An arginine stands on one helix of our target, its positive side chain a possible partner for anything that comes close. Further along that helix the surface is lined with small residues, and then the chain loops into a strand. The target is an iron-containing alcohol dehydrogenase from an unclassified Streptomyces, possibly just one domain of it, and our binder is a nanobody. Every structure and binding effect we discuss comes from computation, not measurement.

Here is the target: MTFTYEALPMRVLFGAGSLGQLPQEADRLGLGRLLVLSTPGQRPLAERAAGLLGPTCAGLFGEARMHVPVEIADAARAAARDAGADGCLAIGGGSTVGLGKAAARDTGLPVIASAHSSPMP

And here is the starting nanobody: EVQLVESGGGLVQPGGSLRLSCAASDYLSNFIVVGWYRQAPGKGREFVAAIYSDGSTNYADSVKGRFTISRDNSKNTVYLQMNSLRAEDTAVYYCAALRRSYISPMYWGQGTQVTVSS

Predicted starting complex, target first:
Amino acid sequence: MTFTYEALPMRVLFGAGSLGQLPQEADRLGLGRLLVLSTPGQRPLAERAAGLLGPTCAGLFGEARMHVPVEIADAARAAARDAGADGCLAIGGGSTVGLGKAAARDTGLPVIASAHSSPMP
Amino acid sequence: EVQLVESGGGLVQPGGSLRLSCAASDYLSNFIVVGWYRQAPGKGREFVAAIYSDGSTNYADSVKGRFTISRDNSKNTVYLQMNSLRAEDTAVYYCAALRRSYISPMYWGQGTQVTVSS
Repeated sequence: MTFTYEALPMRVLFGAGSLGQLPQEADRLGLGRLLVLSTPGQRPLAERAAGLLGPTCAGLFGEARMHVPVEIADAARAAARDAGADGCLAIGGGSTVGLGKAAARDTGLPVIASAHSSPMP
Repeated sequence: EVQLVESGGGLVQPGGSLRLSCAASDYLSNFIVVGWYRQAPGKGREFVAAIYSDGSTNYADSVKGRFTISRDNSKNTVYLQMNSLRAEDTAVYYCAALRRSYISPMYWGQGTQVTVSS
């Protein structure tokens, strides 16, 4: 099951499905440079997503925190700029989605949130 | 800055074998993932195989059972053993990696050509 939700002034896109389908979904949305976001606890899943994305992975930022401290949001925004990201991929729970939204507020980058935290297909 | 240098490409007949090497300019323990990707003429770059910091591996369906990714930490090198090669495996093969750091871009090698032809 896959669905997309976009809310102005930022875009949050939800995708349900296997991690192996992420490159195709990013391509369909016109996104070729995704910064992958995770909490430290969900980092192994984010690492697998990054490996599968390959050229679509602009980088990984694994320090999402609850309440999204300003310093963390600033660091994620800087990482997205330095990597030339055209979007963010939030892996895991609400803290990574929150980080993506905070970074998007300043940059306008779309945020893809994975509804699946399941093992690789 | 991280540098990745691929080697081991070449011309091979169908059914043959090649081993690709990716030599890193830093200790392999400093990477969270090292992977192989390939790009055939006129196509996008696609995932082939990855090895993760915990030693686990992942493979594209098209190469499972034929290709094996491995690493030698003492040589800072990741390998892709390619067996039972087919014409459709013809591509430029790229090594790529993410560093274990607060923020890491994806680092890419220059690529090595693999041609499977009669």

We number straight along each chain, with no antibody scheme. That arginine is target R48, and it meets the binder's CDR2 through Y52 and S56. The binder's framework residues Y37, R45, F47 and W108 cover target G51, L52, G54 and P55, while CDR3 runs beside the strand holding target L60 and F61. Each step mutates the current lead, the best binder so far.

We begin with S101R in CDR3, where the serine's backbone hydrogen-bonds to target R43. The short version: likely no change in binding. The arginine only grazes R43, apparently adding nothing useful, and we keep the starting design.

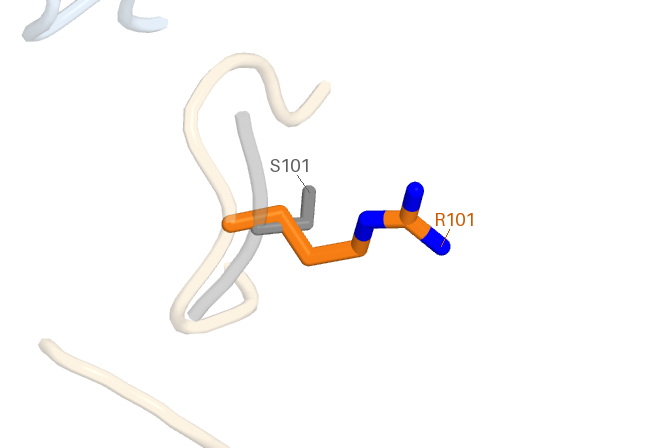
S101R, with no target residue near enough to draw; in these close-ups the old side chain is gray, the new one orange and the target blue. Here and below, any dashes link polar atoms that lie close in one sampled model; some don't hold up in repeat predictions, and the text doesn't count them.

Next come Y52R, L98R, R99V and Y102F. Y52 rests on target R48, and Y102 on target F61 and E63; L98 brushes target A50 and L60, and R99 brushes R43. Swapping these in is predicted to leave a far weaker binder. No reliable pose emerges. Arginines facing positive R48 and a nonpolar patch are plausible culprits, but we cannot separate the four.

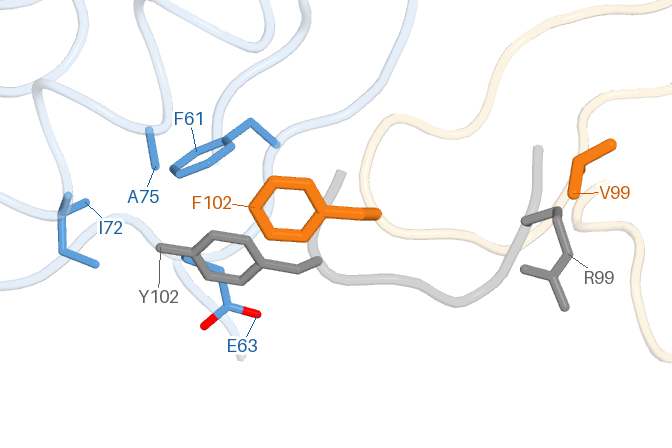
Y102F and R99V, with target F61, E63, I72 and A75.

Now take N58D, L98M, S101R and Y102P. N58, in CDR2, lies loosely near target R48, L52 and M120; the other three start as just described. Evaluated together, they help predicted binding, and all four enter the current lead. D58 forms a salt bridge with target R48 and touches L52, though S56 loses its bond to R48. M98 settles onto target A50, G59 and L60. P102 bonds backbone to backbone with target G62 and touches E63, while R101 holds the backbone bond to R43. Charge pairing and fuller packing probably contribute, though no mutation can claim the credit alone.

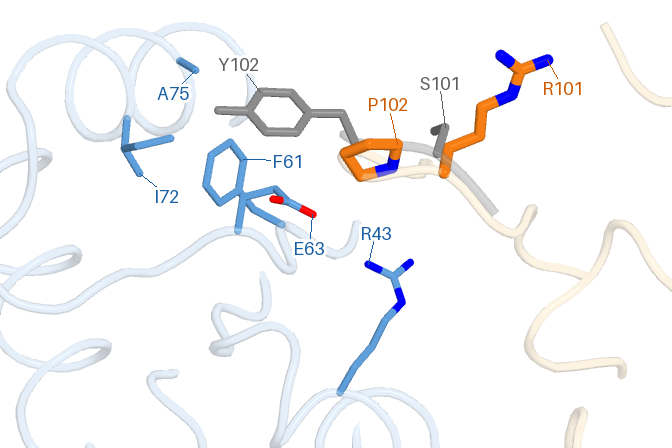
Y102P and S101R, with target R43, F61 and E63.

Then we try D58L, P102E and I103Y, changing that salt bridge, the proline beside target G62, and an isoleucine lying on target F61 and A79. Swapped into the current lead, they are expected to impair binding. L58 still meets target L52 but has no charge for R48. E102 loses the G62 bond, and Y103 moves over to target L35, G59 and A83. The new contacts seem not to repay those lost.

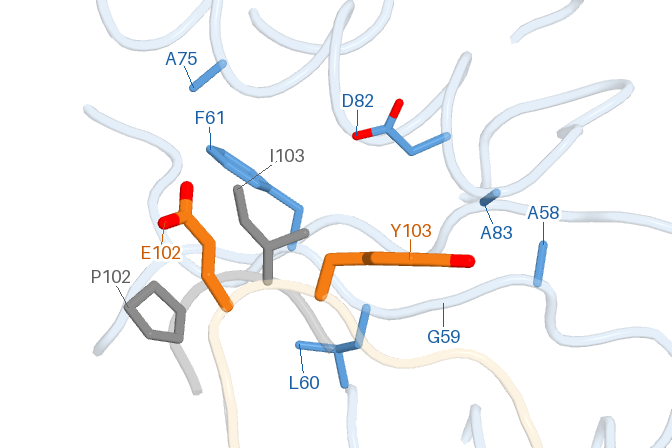
I103Y and P102E, with target G59, L60, F61 and A83.

Our next step combines Y52F, M98Y, R101I and P102Y. Y52 currently touches target E47 and R48, M98 covers the A50 patch, and R101 and P102 bond to target R43 and G62. The predicted binding verdict: much worsened. The complex cannot be placed with confidence. Perhaps tyrosine is too bulky where methionine fits, but that is a guess.

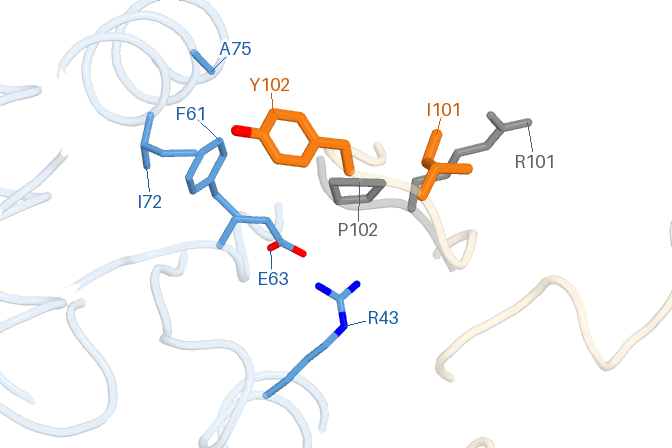
P102Y and R101I, with target R43, F61 and E63.

What about P102L alone, replacing the proline that meets target G62 and E63? In short, binding likely stays the same. Leucine keeps the E63 contact without the G62 bond, so that bond may be dispensable. Proline stays.

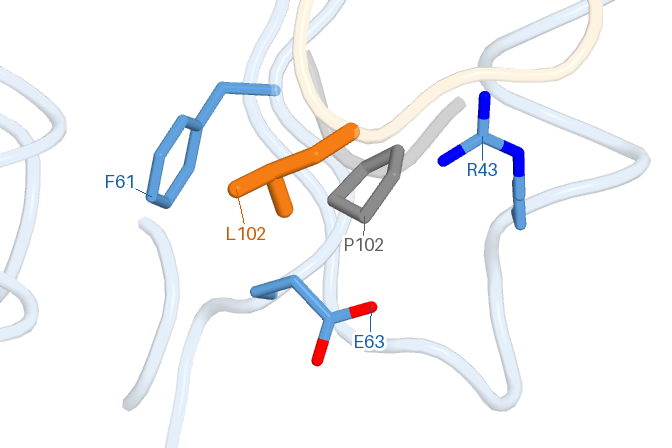
P102L, with target R43, F61 and E63.

Consider Y52Q, S53Y, D58E and S104L. Y52 and D58 flank target R48, S53 skims target E47, and S104 pairs its backbone with target L60. Swapping these in should leave a weaker binder, by the prediction. The pose shifts: Q52 hardly reaches the helix, Y53 has no lasting contact, and L104 leans on target G59 without the L60 bond. E58 touches L52, but the binder's D54 takes over the R48 salt bridge. Keeping a negative charge at 58 apparently does not guarantee the same fit.

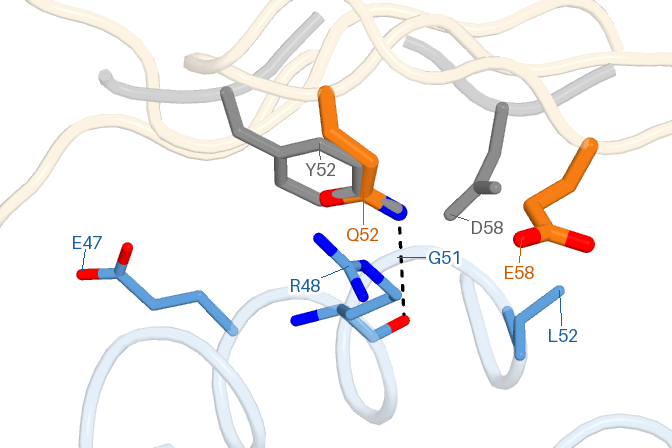
Y52Q and D58E, with target E47, R48, G51 and L52.

We turn to CDR1 with V33F, where valine only just reaches target G51. On evaluation, it neither helps nor hurts computed binding. The ring lies on target A50 and G51, and binder M106 picks up target G54. Those small residues seem to leave room for a ring without rewarding it here, so valine remains.

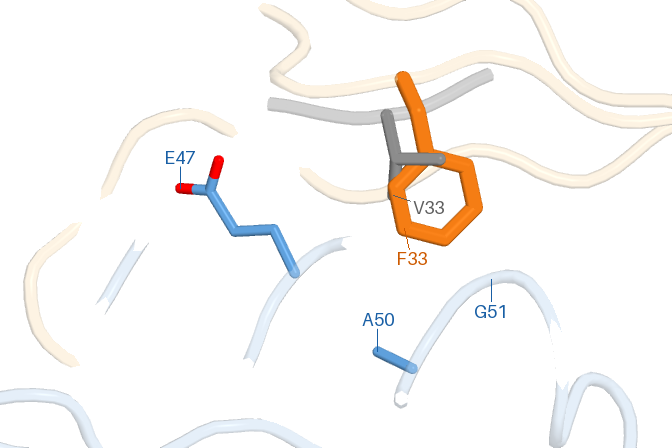
V33F, with target E47, A50 and G51.

V33Y replaces the same valine near target G51. Put into the current lead, it impairs modelled binding. Tyrosine touches G51 but misses A50. Since phenylalanine is tolerated, the added hydroxyl is the likely problem, perhaps lacking room or a bonding partner.

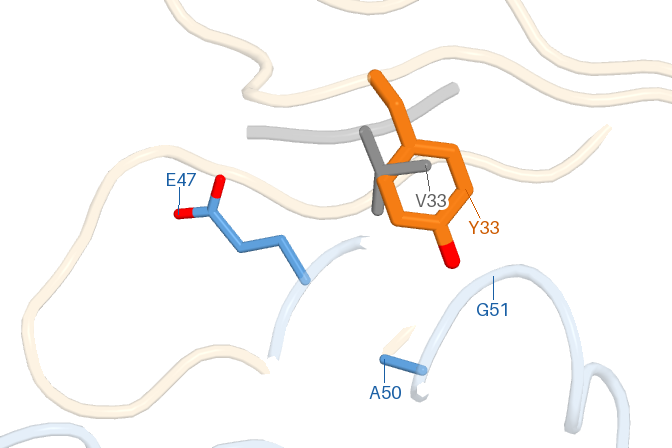
V33Y, with target E47, A50 and G51.

Next door, I32A trims a side chain resting on target E47. The verdict on predicted binding: improved, and A32 joins the current lead. Alanine still touches E47, and the backbone of binder R99 gains a hydrogen bond to target R43. Less bulk beside the charged glutamate may let the loops sit more comfortably.

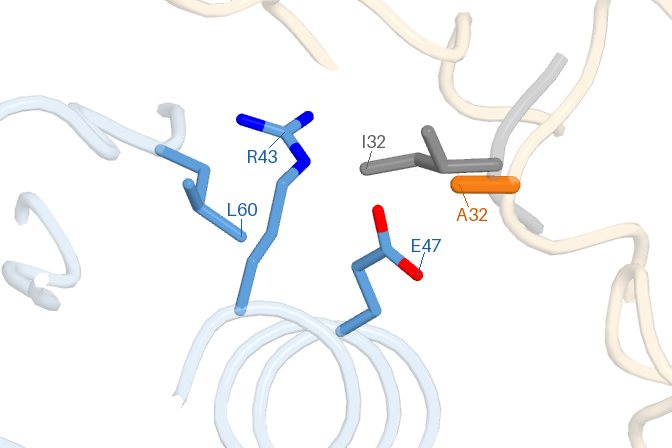
I32A, with target R43, E47 and L60.

Now for D58S, P102W and S104F. D58 pairs with target R48, P102 bonds to target R43 and G62, and S104 to target L60. The short answer is likely worse binding. Tryptophan spreads over target F61, E63 and A75, but S58 loses touch and the backbone bonds at 99, 102 and 104 disappear. Extra hydrophobic surface seems a poor trade for those polar links.

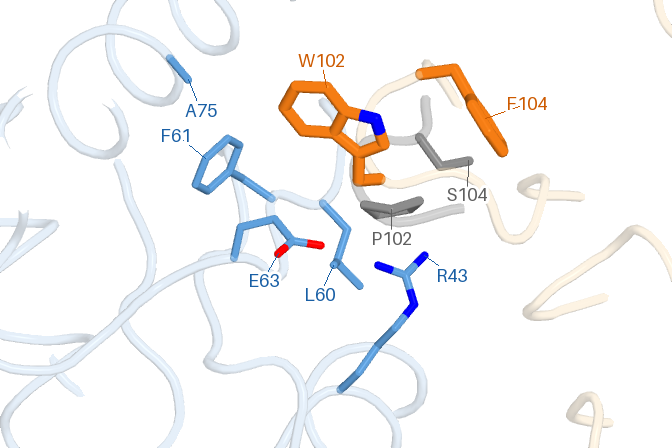
P102W and S104F, with target R43, L60, F61 and E63.

P102N changes only the proline, with its contacts to target R43, G62 and E63. The swap is expected to leave an equally good binder. Asparagine keeps the G62 bond and adds one to E63, while positions 99 and 102 let go of R43. These changes may cancel, and we stay with proline.

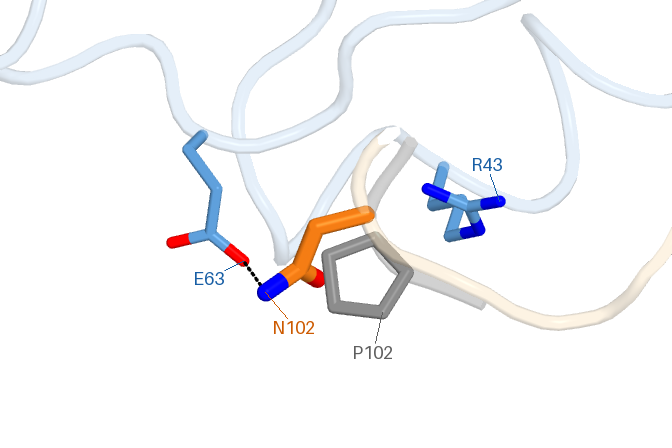
P102N, with target R43 and E63.

Then come D58G, M98D, R101E and I103F, at residues that meet target R48, the A50 patch, R43 and F61 respectively. Evaluated as a set, they hurt predicted binding badly. No dependable pose is found. Removing R48's partner while putting a charge on a nonpolar patch could explain it, though the individual costs are unknown.

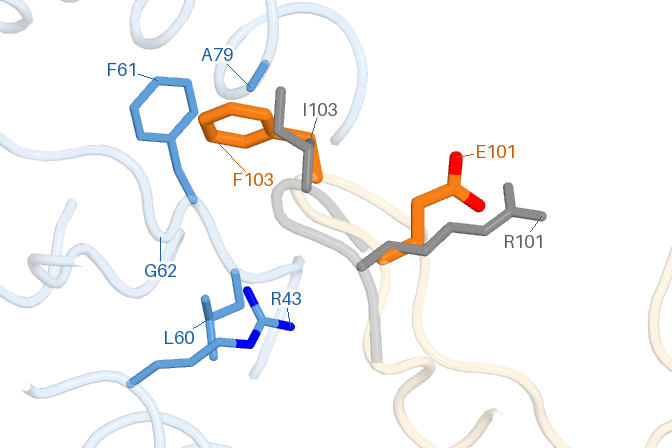
I103F and R101E laid onto the earlier design's pose, with target R43, L60, F61 and A79.

We move to F31I, V33F and S53Y. Neither F31 nor S53 holds a steady contact, and V33 skims target E47 and G51. Brought into the current lead, the trio boosts computed binding, and we carry all three forward. F33 covers target E47, A50 and G51, binder S104 adds a hydrogen bond to target R43, and M106 reaches target G54. I31 and Y53 stay off the target. V33F alone made no difference earlier, so the gain may depend on its neighbours, including A32.

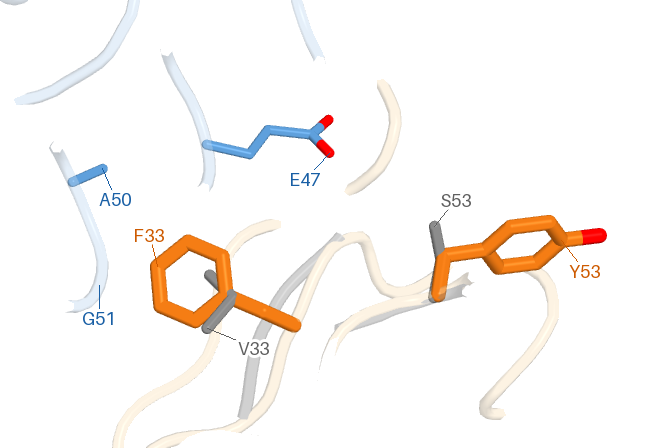
V33F and S53Y, with target E47, A50 and G51.

Next we have Y52H, S56Y, S104Y and M106N. Y52 lies on target R48 and S56 is free; S104 bonds to target R43 and L60, and M106 covers target G54 and C57. The verdict from the model: binding worsens. H52 and Y56 both engage R48, but Y104 keeps only the L60 bond, R99 releases R43, and N106 trades packing for a bond to the G54 backbone. The CDR3 losses probably outweigh the CDR2 gain.

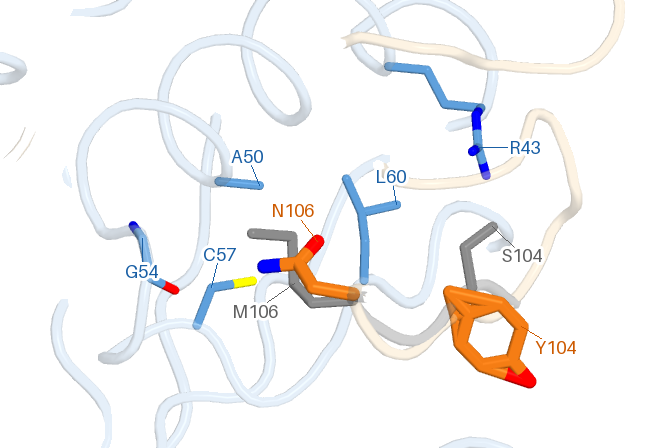
S104Y and M106N, with target R43, G54, C57 and L60.

R101Y revisits a residue whose backbone bonds to target R43. In brief, likely no change in binding. Tyrosine makes the same bond, which suggests the side chain matters little. Arginine stays.

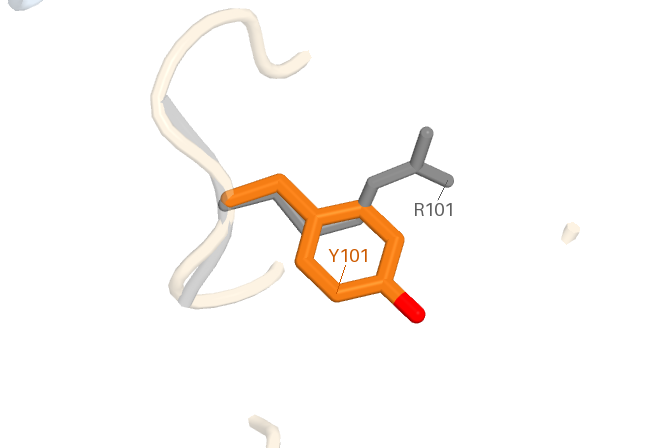
R101Y, with no target residue close enough to draw.

Now try F33H, D58R, P102V and I103R. F33 covers the target helix, D58 pairs with target R48, P102 meets target R43, G62 and E63, and I103 rests on target F61. Swapping these in gives a much weaker predicted binder. V102 preserves proline's contacts and R103 even forms a salt bridge with E63. But H33 scarcely meets the helix, and R58, despite bonding to the target M120 backbone, puts positive charge beside R48. Repulsion and lost packing are the likely costs.

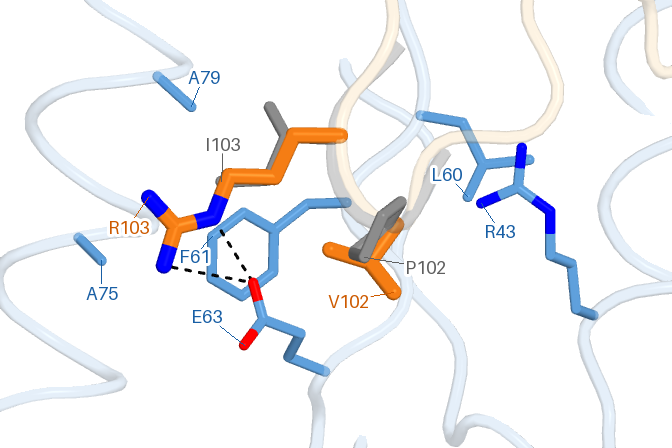
P102V and I103R, with target R43, F61 and E63.

F33L, Y52A and I103T shrink the side chains lying on target G51, R48 and F61 respectively. The evaluation says they hurt predicted binding. T103 still touches F61, but L33 only grazes the helix, A52 loses contact, and binder D58 comes off target L52. Losing the rings probably leaves the helix poorly covered.

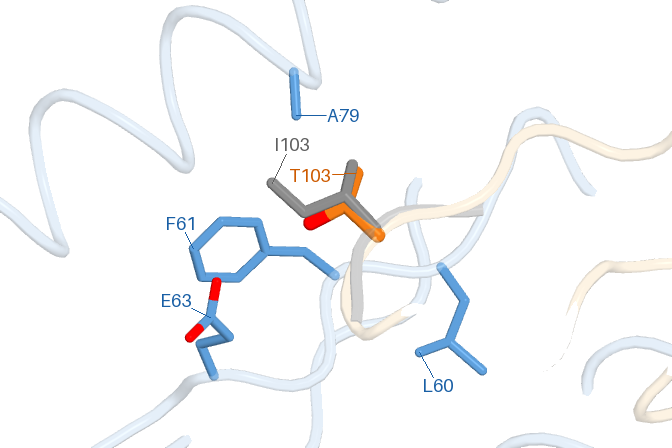
I103T, with target L60, F61, E63 and A79.

With R101L we again change the residue bonded through its backbone to target R43. Placed in the current lead, it does not alter expected binding. Leucine keeps the bond, consistent with a position that works through its main chain, and we retain arginine.

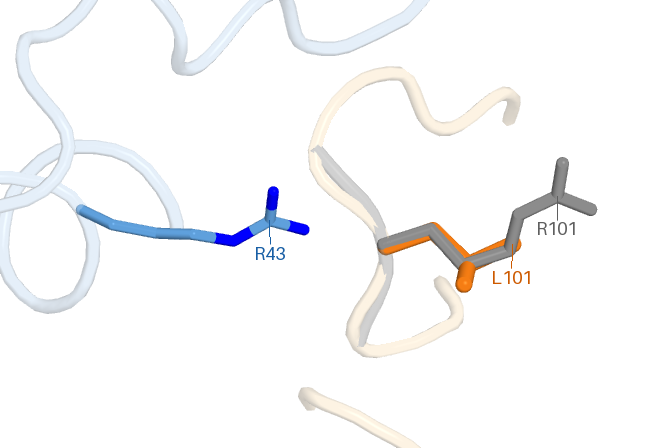
R101L, with target R43.

Our best design therefore carries F31I, I32A, V33F, S53Y, N58D, L98M, S101R and Y102P. Its modelled interface is confident, and it is predicted to bind far better than the start.

Here is its sequence: EVQLVESGGGLVQPGGSLRLSCAASDYLSNIAFVGWYRQAPGKGREFVAAIYYDGSTDYADSVKGRFTISRDNSKNTVYLQMNSLRAEDTAVYYCAAMRRRPISPMYWGQGTQVTVSS

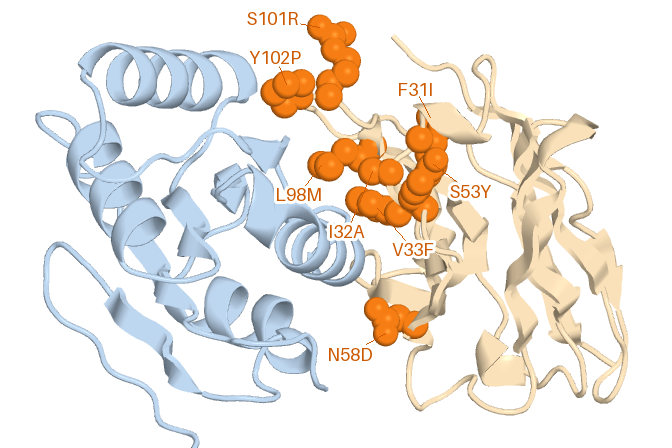
The whole final complex, with the target pale blue, the binder pale orange and the side chains that differ from the start as orange spheres.

So what does this target want? At target R48, the predictions favor aspartate at binder position 58, with tyrosine at 52 alongside. Every design that replaces D58 fares worse, although always in company with other mutations. Over target E47, A50 and G51, they favor a small residue at 32 and phenylalanine at 33, without tyrosine's hydroxyl. The framework's Y37, R45, F47 and W108 cover the end of the helix and the following loop, and were never varied.

Along the target strand, the favored designs have flexible, nonpolar methionines at 98 and 106, isoleucine at 103 against target F61, and a small serine at 104 that bonds to target R43 and L60. Positions 101 and 102 accept several side chains, and offer little predicted gain when changed singly. What the predictions suggest avoiding is positive charge facing target R48, charge or bulk at 98, large residues at 104, and stripping away the rings that cover the helix.